# Reading an antibody interface on a ketosteroid isomerase-like protein

A phenylalanine at the end of a helix marked this site on a ketosteroid isomerase-like protein from Microbacteriaceae. Around it lay aliphatic side chains and loops rich in glycine and proline, facing an antibody Fv. Structures and outcomes alike were computed rather than measured, so every effect on binding should be read as a prediction.

Target sequence: MTDSLPTDRSTSEMTPEVLAAFSDAWTRHDLEALMSHVTDDCVYSASVGPEPGQTWSGKEQVREGFAIMLAFDTGHERHEEENPIIAGPRGAATWSFTGPGPDGTTQTTRGCDIYEFRGGKIARKDAFRKVYQADLHQ

Starting Fv: VH: QVQLQESGPGLVKPSQTLSLTCSFSGFSLLESYNGVGWIRQPSGKGLEWLAHIFWDDDVAYNPSLKSRLTISKDTSKNQVSLKITSVTAADTAVYFCAHILFLILAMDYWGQGTLVTVSS VL: DIQMTQSTSSLSASVGDRVTITCRASQSVGRLLNWYQQKPGKAVKLLIYYASKLQSGVPSRFSGSGSGTDYTLTISSLQQEDFATYFCQQISRGVSTFGQGTKLEIK

Predicted starting complex, target first:
């Protein structure tokens, strides 16, 4: 039987279970669950956009950024690696999206997120995406 | 600054393939936030989305037309093409291409449109 | 599968009027809802994105509101150049759907 007192009273650190719940919320397209895992002053930098990537700051803007990226992911299958890296206030996780490409082909895009954590929540999510452009590969 | 222009055959006979080209400037499909969409409008009717393609070769088609549509890009020429096979009079419309700015998920700039008439 | 419905196909109004055009989605679109203006002989113009954000160069008399399934475009004081057809749109990476359009005519 676990005593919840140490967990309830301690300054929470990020746990693999909580970060997995955040990752699951992306897969389920659950915007409110995503928002429940971020700090009020969260900074989210997307894996796309003009240099260095589109950035949203604070919960109001981050909600918009998450909504846009969820709509961007619509029609694609998301895969998140098990066992993300958590190192105190920092972390990293990899992911991929698989979806339709030209002429009915299937296309997979891989990426990763670099995190900052505070109080068991995400204070910064900095997303990166590997780019392959077929036009440049003949 | 962003400009798009559609070009097409003007007149196409039934059962043939309609080919359209969107030539654009002021953005590139090498950049990870750009897409191009195709929309048509029959005379006196609303806008009907046809297809779009993004910088990473992700494509989507209107489900009711998917079997007849092919979208492709030539990033070095700043062009996107659309083909519609087996055309009928129902495909007579003004055809537009538009820039999709991913970061707002909106078609922020449109071409002027090109009329295509399907007639014997 | 999202359908966008503009139940009013045309509206008559006078210069100076306040006009509201409505759009309903068949399911929630999370405020990812755009408004466009079309005039004969002109390129289609983006007015509003993300339900309420004004595109650059669009006059401040245009505003958008709504959430969930119900959205509105408002023109606070109608001008001569605002007589046009207005379309709402939802868009994602995998699909885009326009409303049927609402034509705004001179009374």
């Amino acid at each position: 039987m676990t005593d919840s007192l140490p967990t309830d009273r301690s300054t929470s650190e990020m746990t693999p279970e909580v970060l997995a719940a955040f990752s699951d919320a992306w897969t389920r397209h659950d915007l409110e669950a995503l928002m429940s895992h971020v700090t009020d002053d969260c900074v989210y930098s997307a894996s796309v956009g003009p240099e260095p990537g589109q950035t949203w700051s604070g919960k109001e803007q981050v909600r918009e950024g998450f909504a846009i990226m969820l709509a961007f992911d619509t029609g694609h299958e998301r895969h998140e690696e098990e066992n993300p890296i958590i190192a105190g206030p920092r972390g990293a996780a990899t992911w991929s999206f698989t979806g339709p490409g030209p002429d009915g082909t299937t296309q997979t895009t891989r990426g990763c997120d670099i995190y900052e954590f505070r109080g068991g929540k995400i204070a910064r999510k900095d997303a990166f995406r590997k780019v392959y452009q077929a036009d440049l590969h003949q | 600054q962003v400009q798009l222009q559609e070009s097409g055959p003007g007149l196409v006979k039934p059962s043939q393939t309609l080919s359209l080209t969107c030539s654009f400037s002021g953005f590139s499909l090498l950049e990870s936030y750009n897409g191009v969409g195709w929309i048509r409008q029959p005379s006196g009717k609303g806008l009907e989305w046809l297809a779009h393609i993004f910088w990473d070769d992700d494509v989507a088609y209107n489900p009711s037309l998917k079997s007849r549509l092919t979208i492709s890009k030539d990033t070095s020429k700043n062009q996107v093409s659309l083909k519609i096979t087996s055309v009928t009079a129902a495909d007579t419309a003004v055809y537009f291409c538009a820039h999709i700015l991913f970061l707002i998920l909106a078609m922020d700039y449109w071409g002027q449109g090109t009329l295509v008439t399907v007639s014997s | 599968d999202i359908q966008m419905t503009q139940s009013t196909s045309s509206l008559s109004a006078s210069v100076g009027d306040r006009v509201t055009i409505t759009c309903r989605a068949s399911q929630s679109v999370g405020r990812l809802l755009n408004w466009y203006q079309q005039k004969p002989g002109k390129a289609v113009k983006l007015l509003i994105y993300y339900a309420s954000k004004l595109q650059s160069g669009v006059p401040s008399r245009f505003s958008g509101s709504g959430s969930g399934t119900d959205y509105t475009l408002t023109i606070s004081s109608l001008q001569q150049e605002d007589f046009a057809t207005y379309f709402c749109q939802q868009i994602s990476r995998g699909v885009s759907t326009f409303g049927q359009g609402t034509k705004l005519e001179i009374k």

Numbering is sequential along each chain, not by an antibody scheme, and the target's phenylalanine is F72.

## The heavy-chain loops and the edges of the site

Trial 1 made heavy-chain S32R + V59I, and the variant was predicted to associate far less readily than the baseline, then the starting design. Heavy-chain S32 in CDR-H1 had hydrogen-bonded to the backbone of target G49, while V59 in CDR-H2 had rested on target G101 and P102. The variant could not be placed reliably. Arginine may have been too long for a spot so near the target's backbone, but neither edit was tested alone.

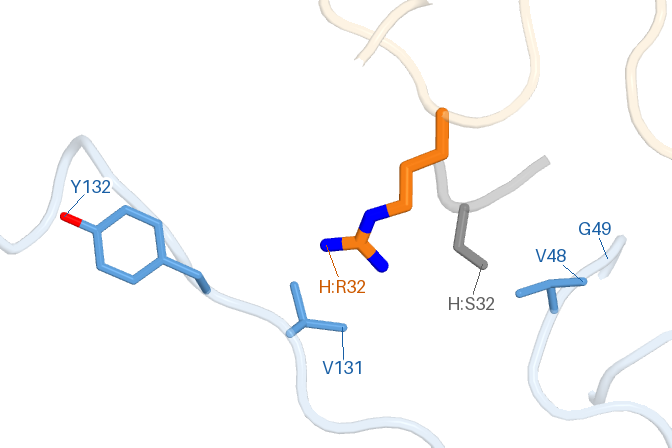
Heavy-chain S32R near target V48, G49, V131 and Y132, with the old side chain gray, the new one orange and target residues blue. Throughout, dashed lines are the polar contacts of just the one model drawn; a bond that most other predictions lack is treated as absent in the text.

Trial 2, heavy-chain L30R + D58Y, was a probable wash for predicted binding. In CDR-H1, leucine's packing against target Q133 and L136 gave way to an arginine that only grazed target D135. In CDR-H2, tyrosine leaned on target H76, where aspartate had made a hydrogen bond. Gains and losses may have cancelled, and the baseline stayed.

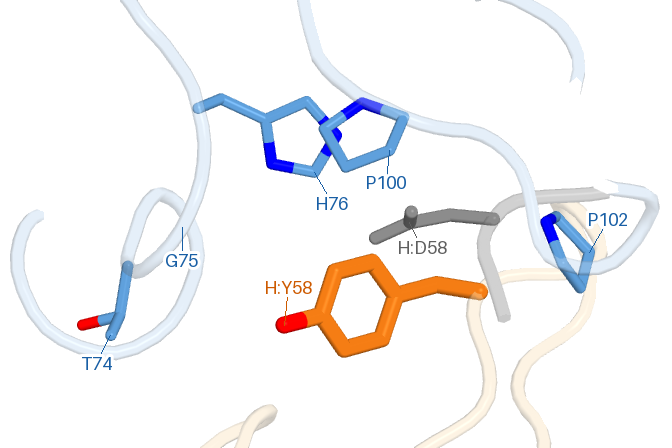
Heavy-chain D58Y beside target T74, H76, P100 and P102.

With heavy-chain E31H + light-chain S92W in trial 3, binding was expected to be far poorer. Heavy-chain E31 had made no steady contact, whereas light-chain S92 in CDR-L3 had fitted against target A71 and T74. No dependable binding geometry emerged. A bulky indole in a space occupied by serine was a plausible cause, though the histidine could not be excluded.

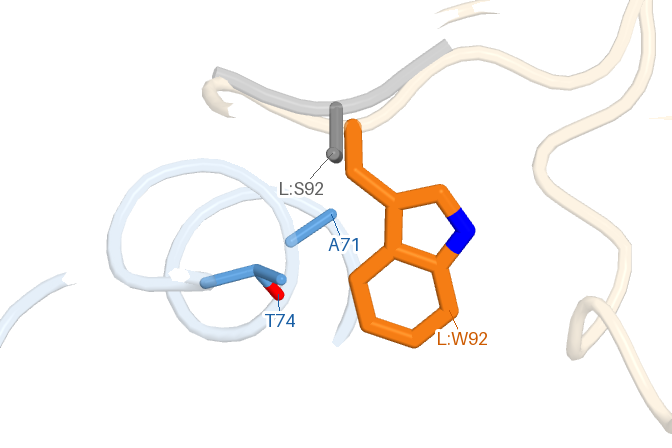
Light-chain S92W, laid onto the earlier design's pose, with target A71 and T74.

In trial 4, heavy-chain Y33E + D58A seemed to help modelled binding. Glutamate kept tyrosine's contact with target P50 but not with G49. Alanine gave up the hydrogen bond to target H76, and its backbone bonded to target Q107. Meanwhile, light-chain R93 gained hydrogen bonds to target H76 and the F72 backbone. Removing the aspartate may have freed that histidine for a new partner, but the credit belonged to the pair, and both edits entered the baseline.

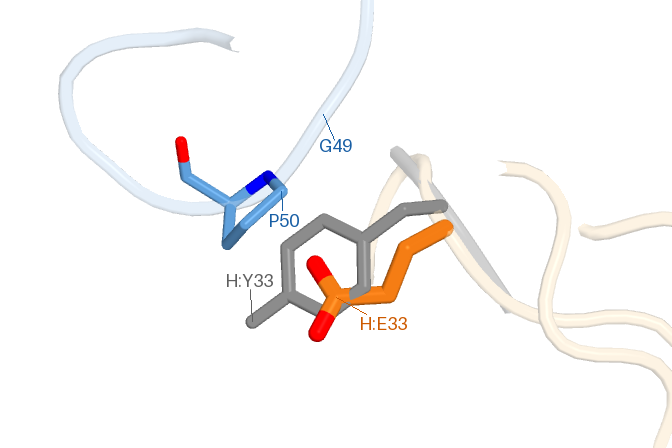
Heavy-chain Y33E next to target G49 and P50.

## The helix face and the neighbouring loop

The light-chain L32Y variant of trial 5 showed far poorer predicted binding. This CDR-L1 leucine had lain against A67 and I68 on the target helix, and with tyrosine the complex had no trustworthy arrangement. Since this was a lone edit, it suggested that the small hydrophobic patch could not accommodate a long, rigid ring with a polar tip.

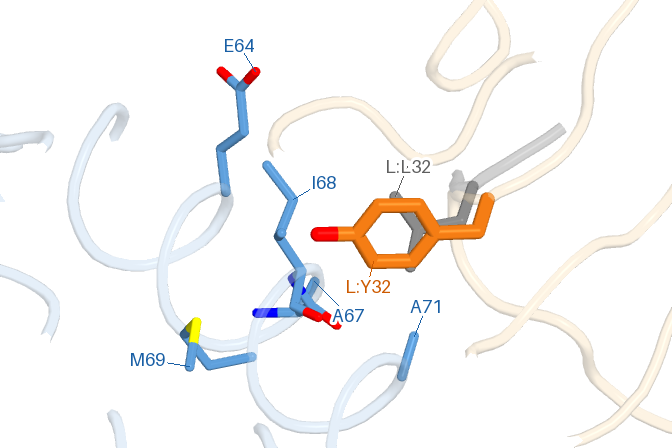
Light-chain L32Y, superimposed on the earlier design's pose, with target E64, A67, I68 and A71.

Trial 6 made heavy-chain L103I + light-chain G94A, which was predicted to associate about as readily as the baseline. In CDR-H3, leucine had touched target G49, P50 and Q54, while isoleucine reached only Q54. In CDR-L3, alanine preserved glycine's backbone hydrogen bond with target T74 and added packing there. These modest changes of shape may have offset each other, and neither was kept.

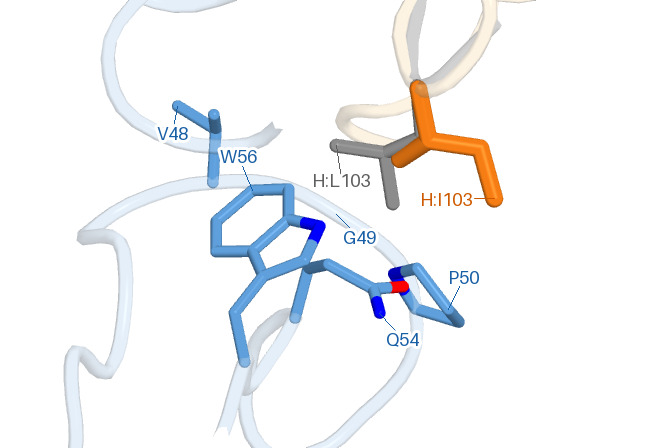
Heavy-chain L103I among target V48, G49, P50, Q54 and W56.

Trial 7, heavy-chain L30N + light-chain L32Q, was computed to be a large impairment. Heavy-chain L30 had touched target D135 and bonded through its backbone to target Q133, but asparagine held no lasting contact. Light-chain Q32 left target A67 and I68 for A71. An amide is costly to strip of water against a nonpolar surface, which could explain part of the loss, although either edit might have dominated.

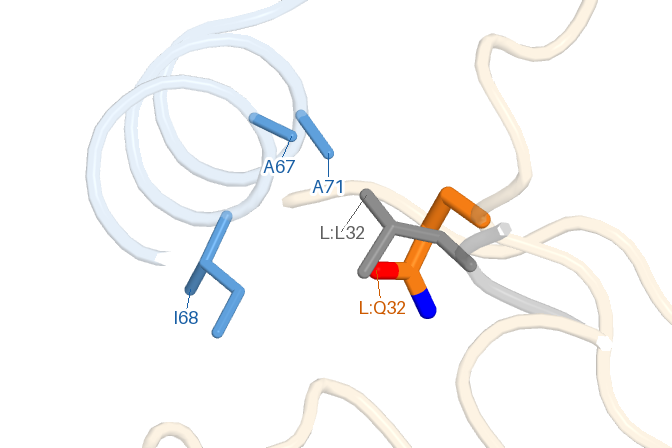
Light-chain L32Q facing target A67, I68 and A71.

With heavy-chain L103T in trial 8, binding was expected to be comparable, and leucine stayed. Threonine still met target P50 and Q54 but lost G49, which heavy-chain F102 picked up. Together with the isoleucine variant, this suggested that the position tolerated a different branch point and even a hydroxyl group.

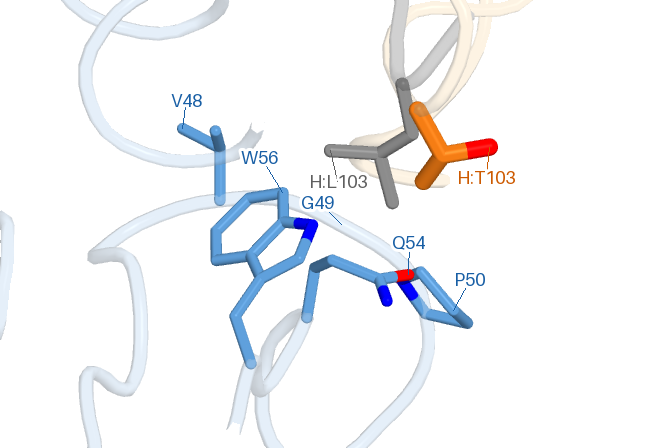
Heavy-chain L103T with target V48, G49, P50, Q54 and W56.

In trial 9, light-chain G30N appeared to help predicted binding and was carried forward. The CDR-L1 glycine had only brushed target A67, whereas asparagine reached across to pack against target L31. Placing a side chain where there had been none probably extended the interface, and no contacts were lost elsewhere.

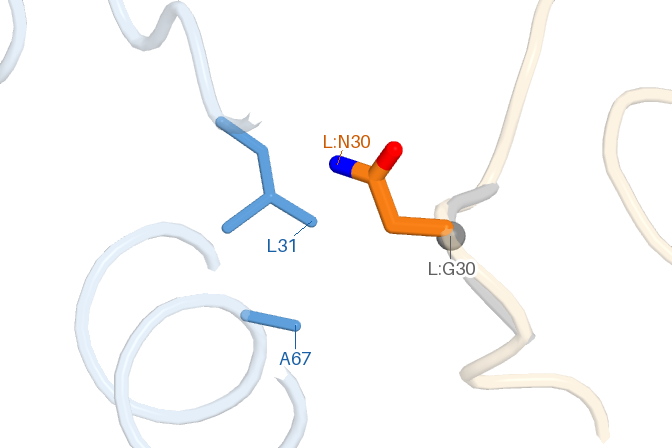
Light-chain G30N near target L31 and A67.

The heavy-chain L105A variant of trial 10 showed better computed binding and became the baseline. This CDR-H3 leucine had touched target I68, and alanine had no steady partner, so the local contacts did not explain the gain. Elsewhere, heavy-chain S32 met target V48, heavy-chain E33 met target G49, and heavy-chain framework K73 formed a salt bridge with target D135. Trimming the side chain may have let the Fv settle differently.

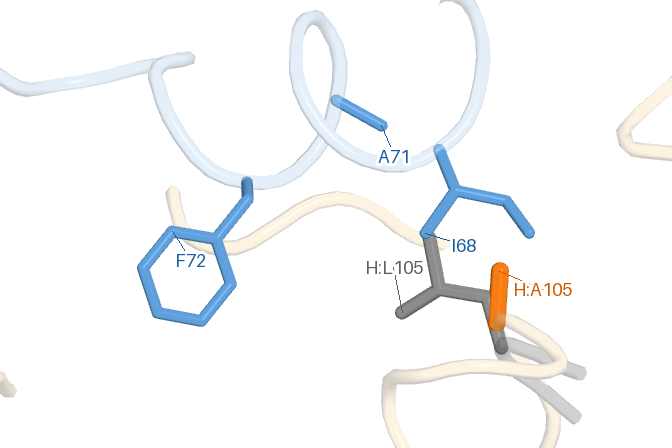
Heavy-chain L105A beside target I68, A71 and F72.

Trial 11 made light-chain N30L, and the variant was expected to associate about as readily as the baseline. Leucine lay against target L31 just as asparagine had. Reaching that residue therefore seemed to matter more than whether the side chain was polar or greasy. Asparagine was retained.

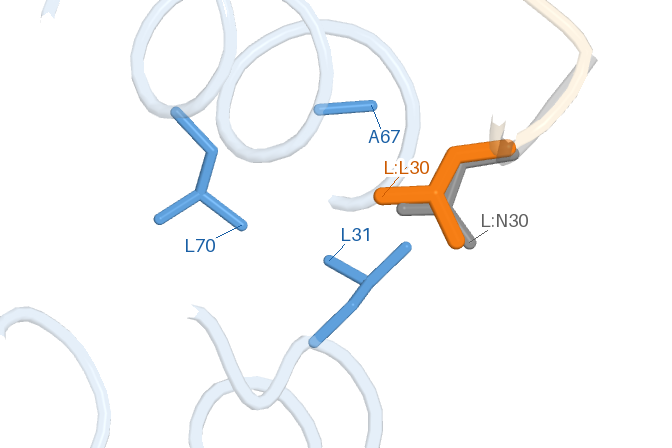
Light-chain N30L with target L31, A67 and L70.

## The hydrophobic centre around target F72

Trial 12, heavy-chain F102L, was probably neutral for modelled binding and was not adopted. The CDR-H3 phenylalanine had contacted target I68, A71 and F72, while leucine contacted V48 and F72. Heavy-chain F54 also came against target F72, perhaps compensating for the smaller side chain. An aromatic ring did not appear essential here.

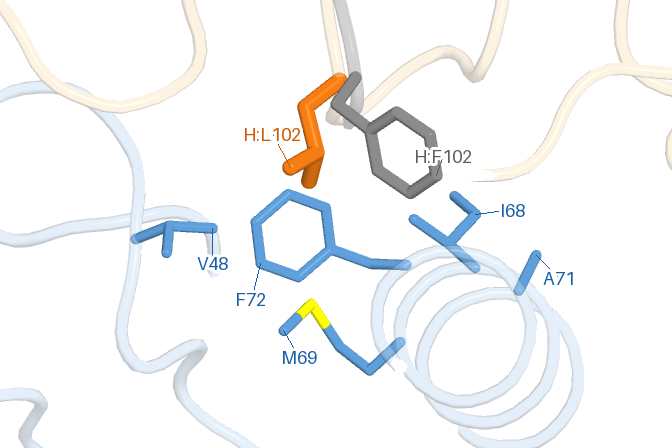
Heavy-chain F102L among target V48, I68, M69, A71 and F72.

With light-chain L32M in trial 13, binding was predicted to be poorer. Methionine covered target A67 and I68 as leucine had, and the losses appeared in CDR-H1. Heavy-chain L29 lost its backbone hydrogen bond to target Q133, and heavy-chain L30 and S32 parted from target L136 and V48, respectively. The longer, more flexible side chain may have shifted how the whole Fv sat.

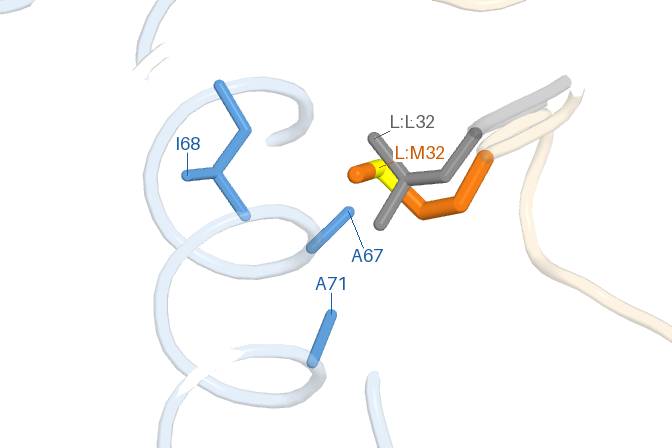
Light-chain L32M against target A67, I68 and A71.

In trial 14, heavy-chain F102W + light-chain L32M seemed not to matter for computed binding. Tryptophan kept target I68 and F72 and spread onto V48, G49, Q54, W56 and M69. It left target A71, which the methionine now touched. Because methionine alone had been unfavorable on the same baseline, the broad indole plausibly made up the deficit. Tryptophan was never tried alone, and neither edit was kept.

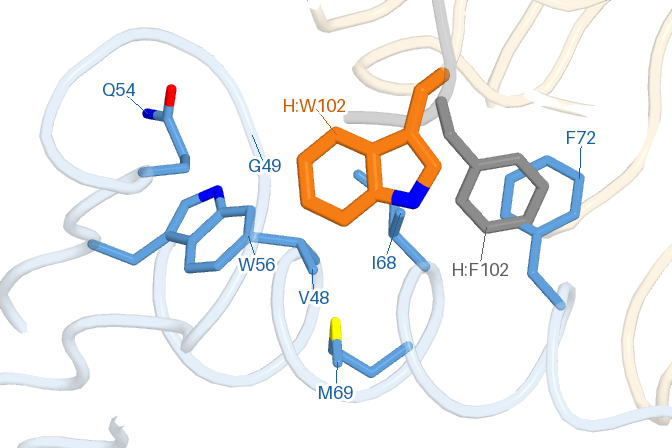
Heavy-chain F102W surrounded by target V48, Q54, W56, I68, M69 and F72.

The light-chain L32I + R93G variant of trial 15 showed better predicted binding, and both edits joined the baseline. Isoleucine held target A67 and I68 and added A71. In CDR-L3, arginine had packed against target F72 and bonded to its backbone, but had also placed a positive charge near target R129. Glycine shed those interactions, kept the backbone hydrogen bond with target A71 and added one with L70. Charge relief, a closer backbone approach and fuller helix packing were all possible causes that this trial could not separate.

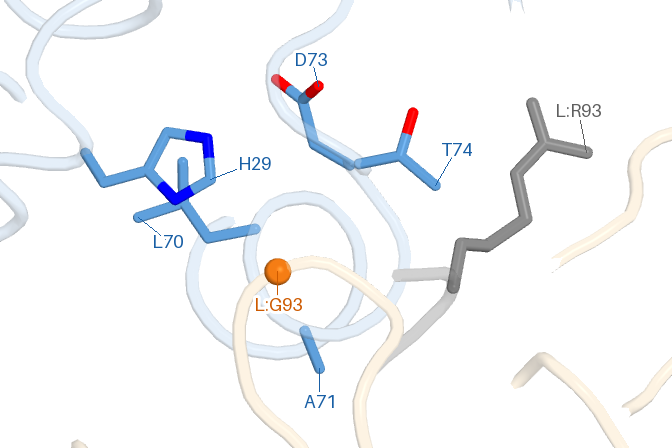
Light-chain R93G, with the old binder laid onto the new pose, near target H29, L70, A71, D73 and T74.

Trial 16 made heavy-chain F102Y, which was modelled as associating about as readily as the baseline. Both rings lay against target V48, I68, M69 and F72. The added hydroxyl apparently fitted without finding a hydrogen-bond partner on the target, and phenylalanine remained.

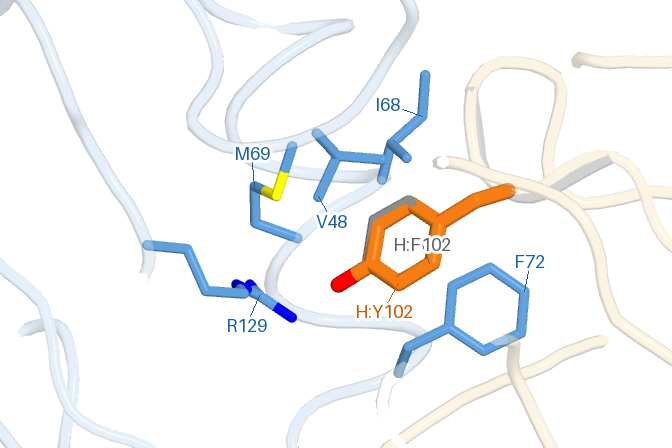
Heavy-chain F102Y with target V48, I68, M69, F72 and R129.

## The whole interface

The best design overall came from trial 15 and was predicted to bind far better than the start. It carried heavy-chain Y33E + D58A + L105A and light-chain G30N + L32I + R93G, and its interface was modelled with confidence.

Final Fv: VH: QVQLQESGPGLVKPSQTLSLTCSFSGFSLLESENGVGWIRQPSGKGLEWLAHIFWDDAVAYNPSLKSRLTISKDTSKNQVSLKITSVTAADTAVYFCAHILFLIAAMDYWGQGTLVTVSS VL: DIQMTQSTSSLSASVGDRVTITCRASQSVNRILNWYQQKPGKAVKLLIYYASKLQSGVPSRFSGSGSGTDYTLTISSLQQEDFATYFCQQISGGVSTFGQGTKLEIK

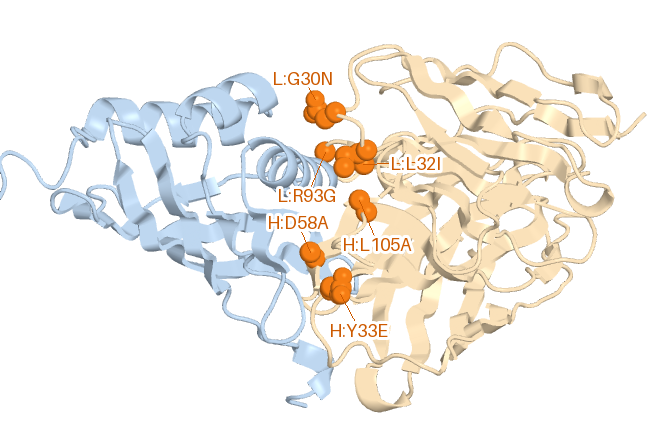
The final complex, with the target pale blue, the binder pale orange and side chains that differ from the start as orange spheres.

The predictions favored hydrophobic cover over target V48, I68, M69 and F72, supplied at heavy-chain 102 about equally well by phenylalanine, tyrosine or leucine. Beside it, heavy-chain 103 was tolerant, and 105 did better small. Along the target helix, they favored a branched aliphatic residue at light-chain 32 and, paired with isoleucine there, glycine at light-chain 93 bonding backbone to backbone. Light-chain 30 benefited from a side chain long enough to reach target L31.

Around the rim, the favored design combined glutamate at heavy-chain 33 with alanine at 58, and kept heavy-chain V59 against target P100 to P102. Salt bridges joined light-chain K53 to target E64, heavy-chain D56 to target R129, and heavy-chain K73 to target D135.

The predictions argued against tyrosine or, on its own, methionine at light-chain 32. On the less certain evidence of paired edits, they also discouraged amides at light-chain 32 and heavy-chain 30, and bulky replacements for the serines at heavy-chain 32 and light-chain 92.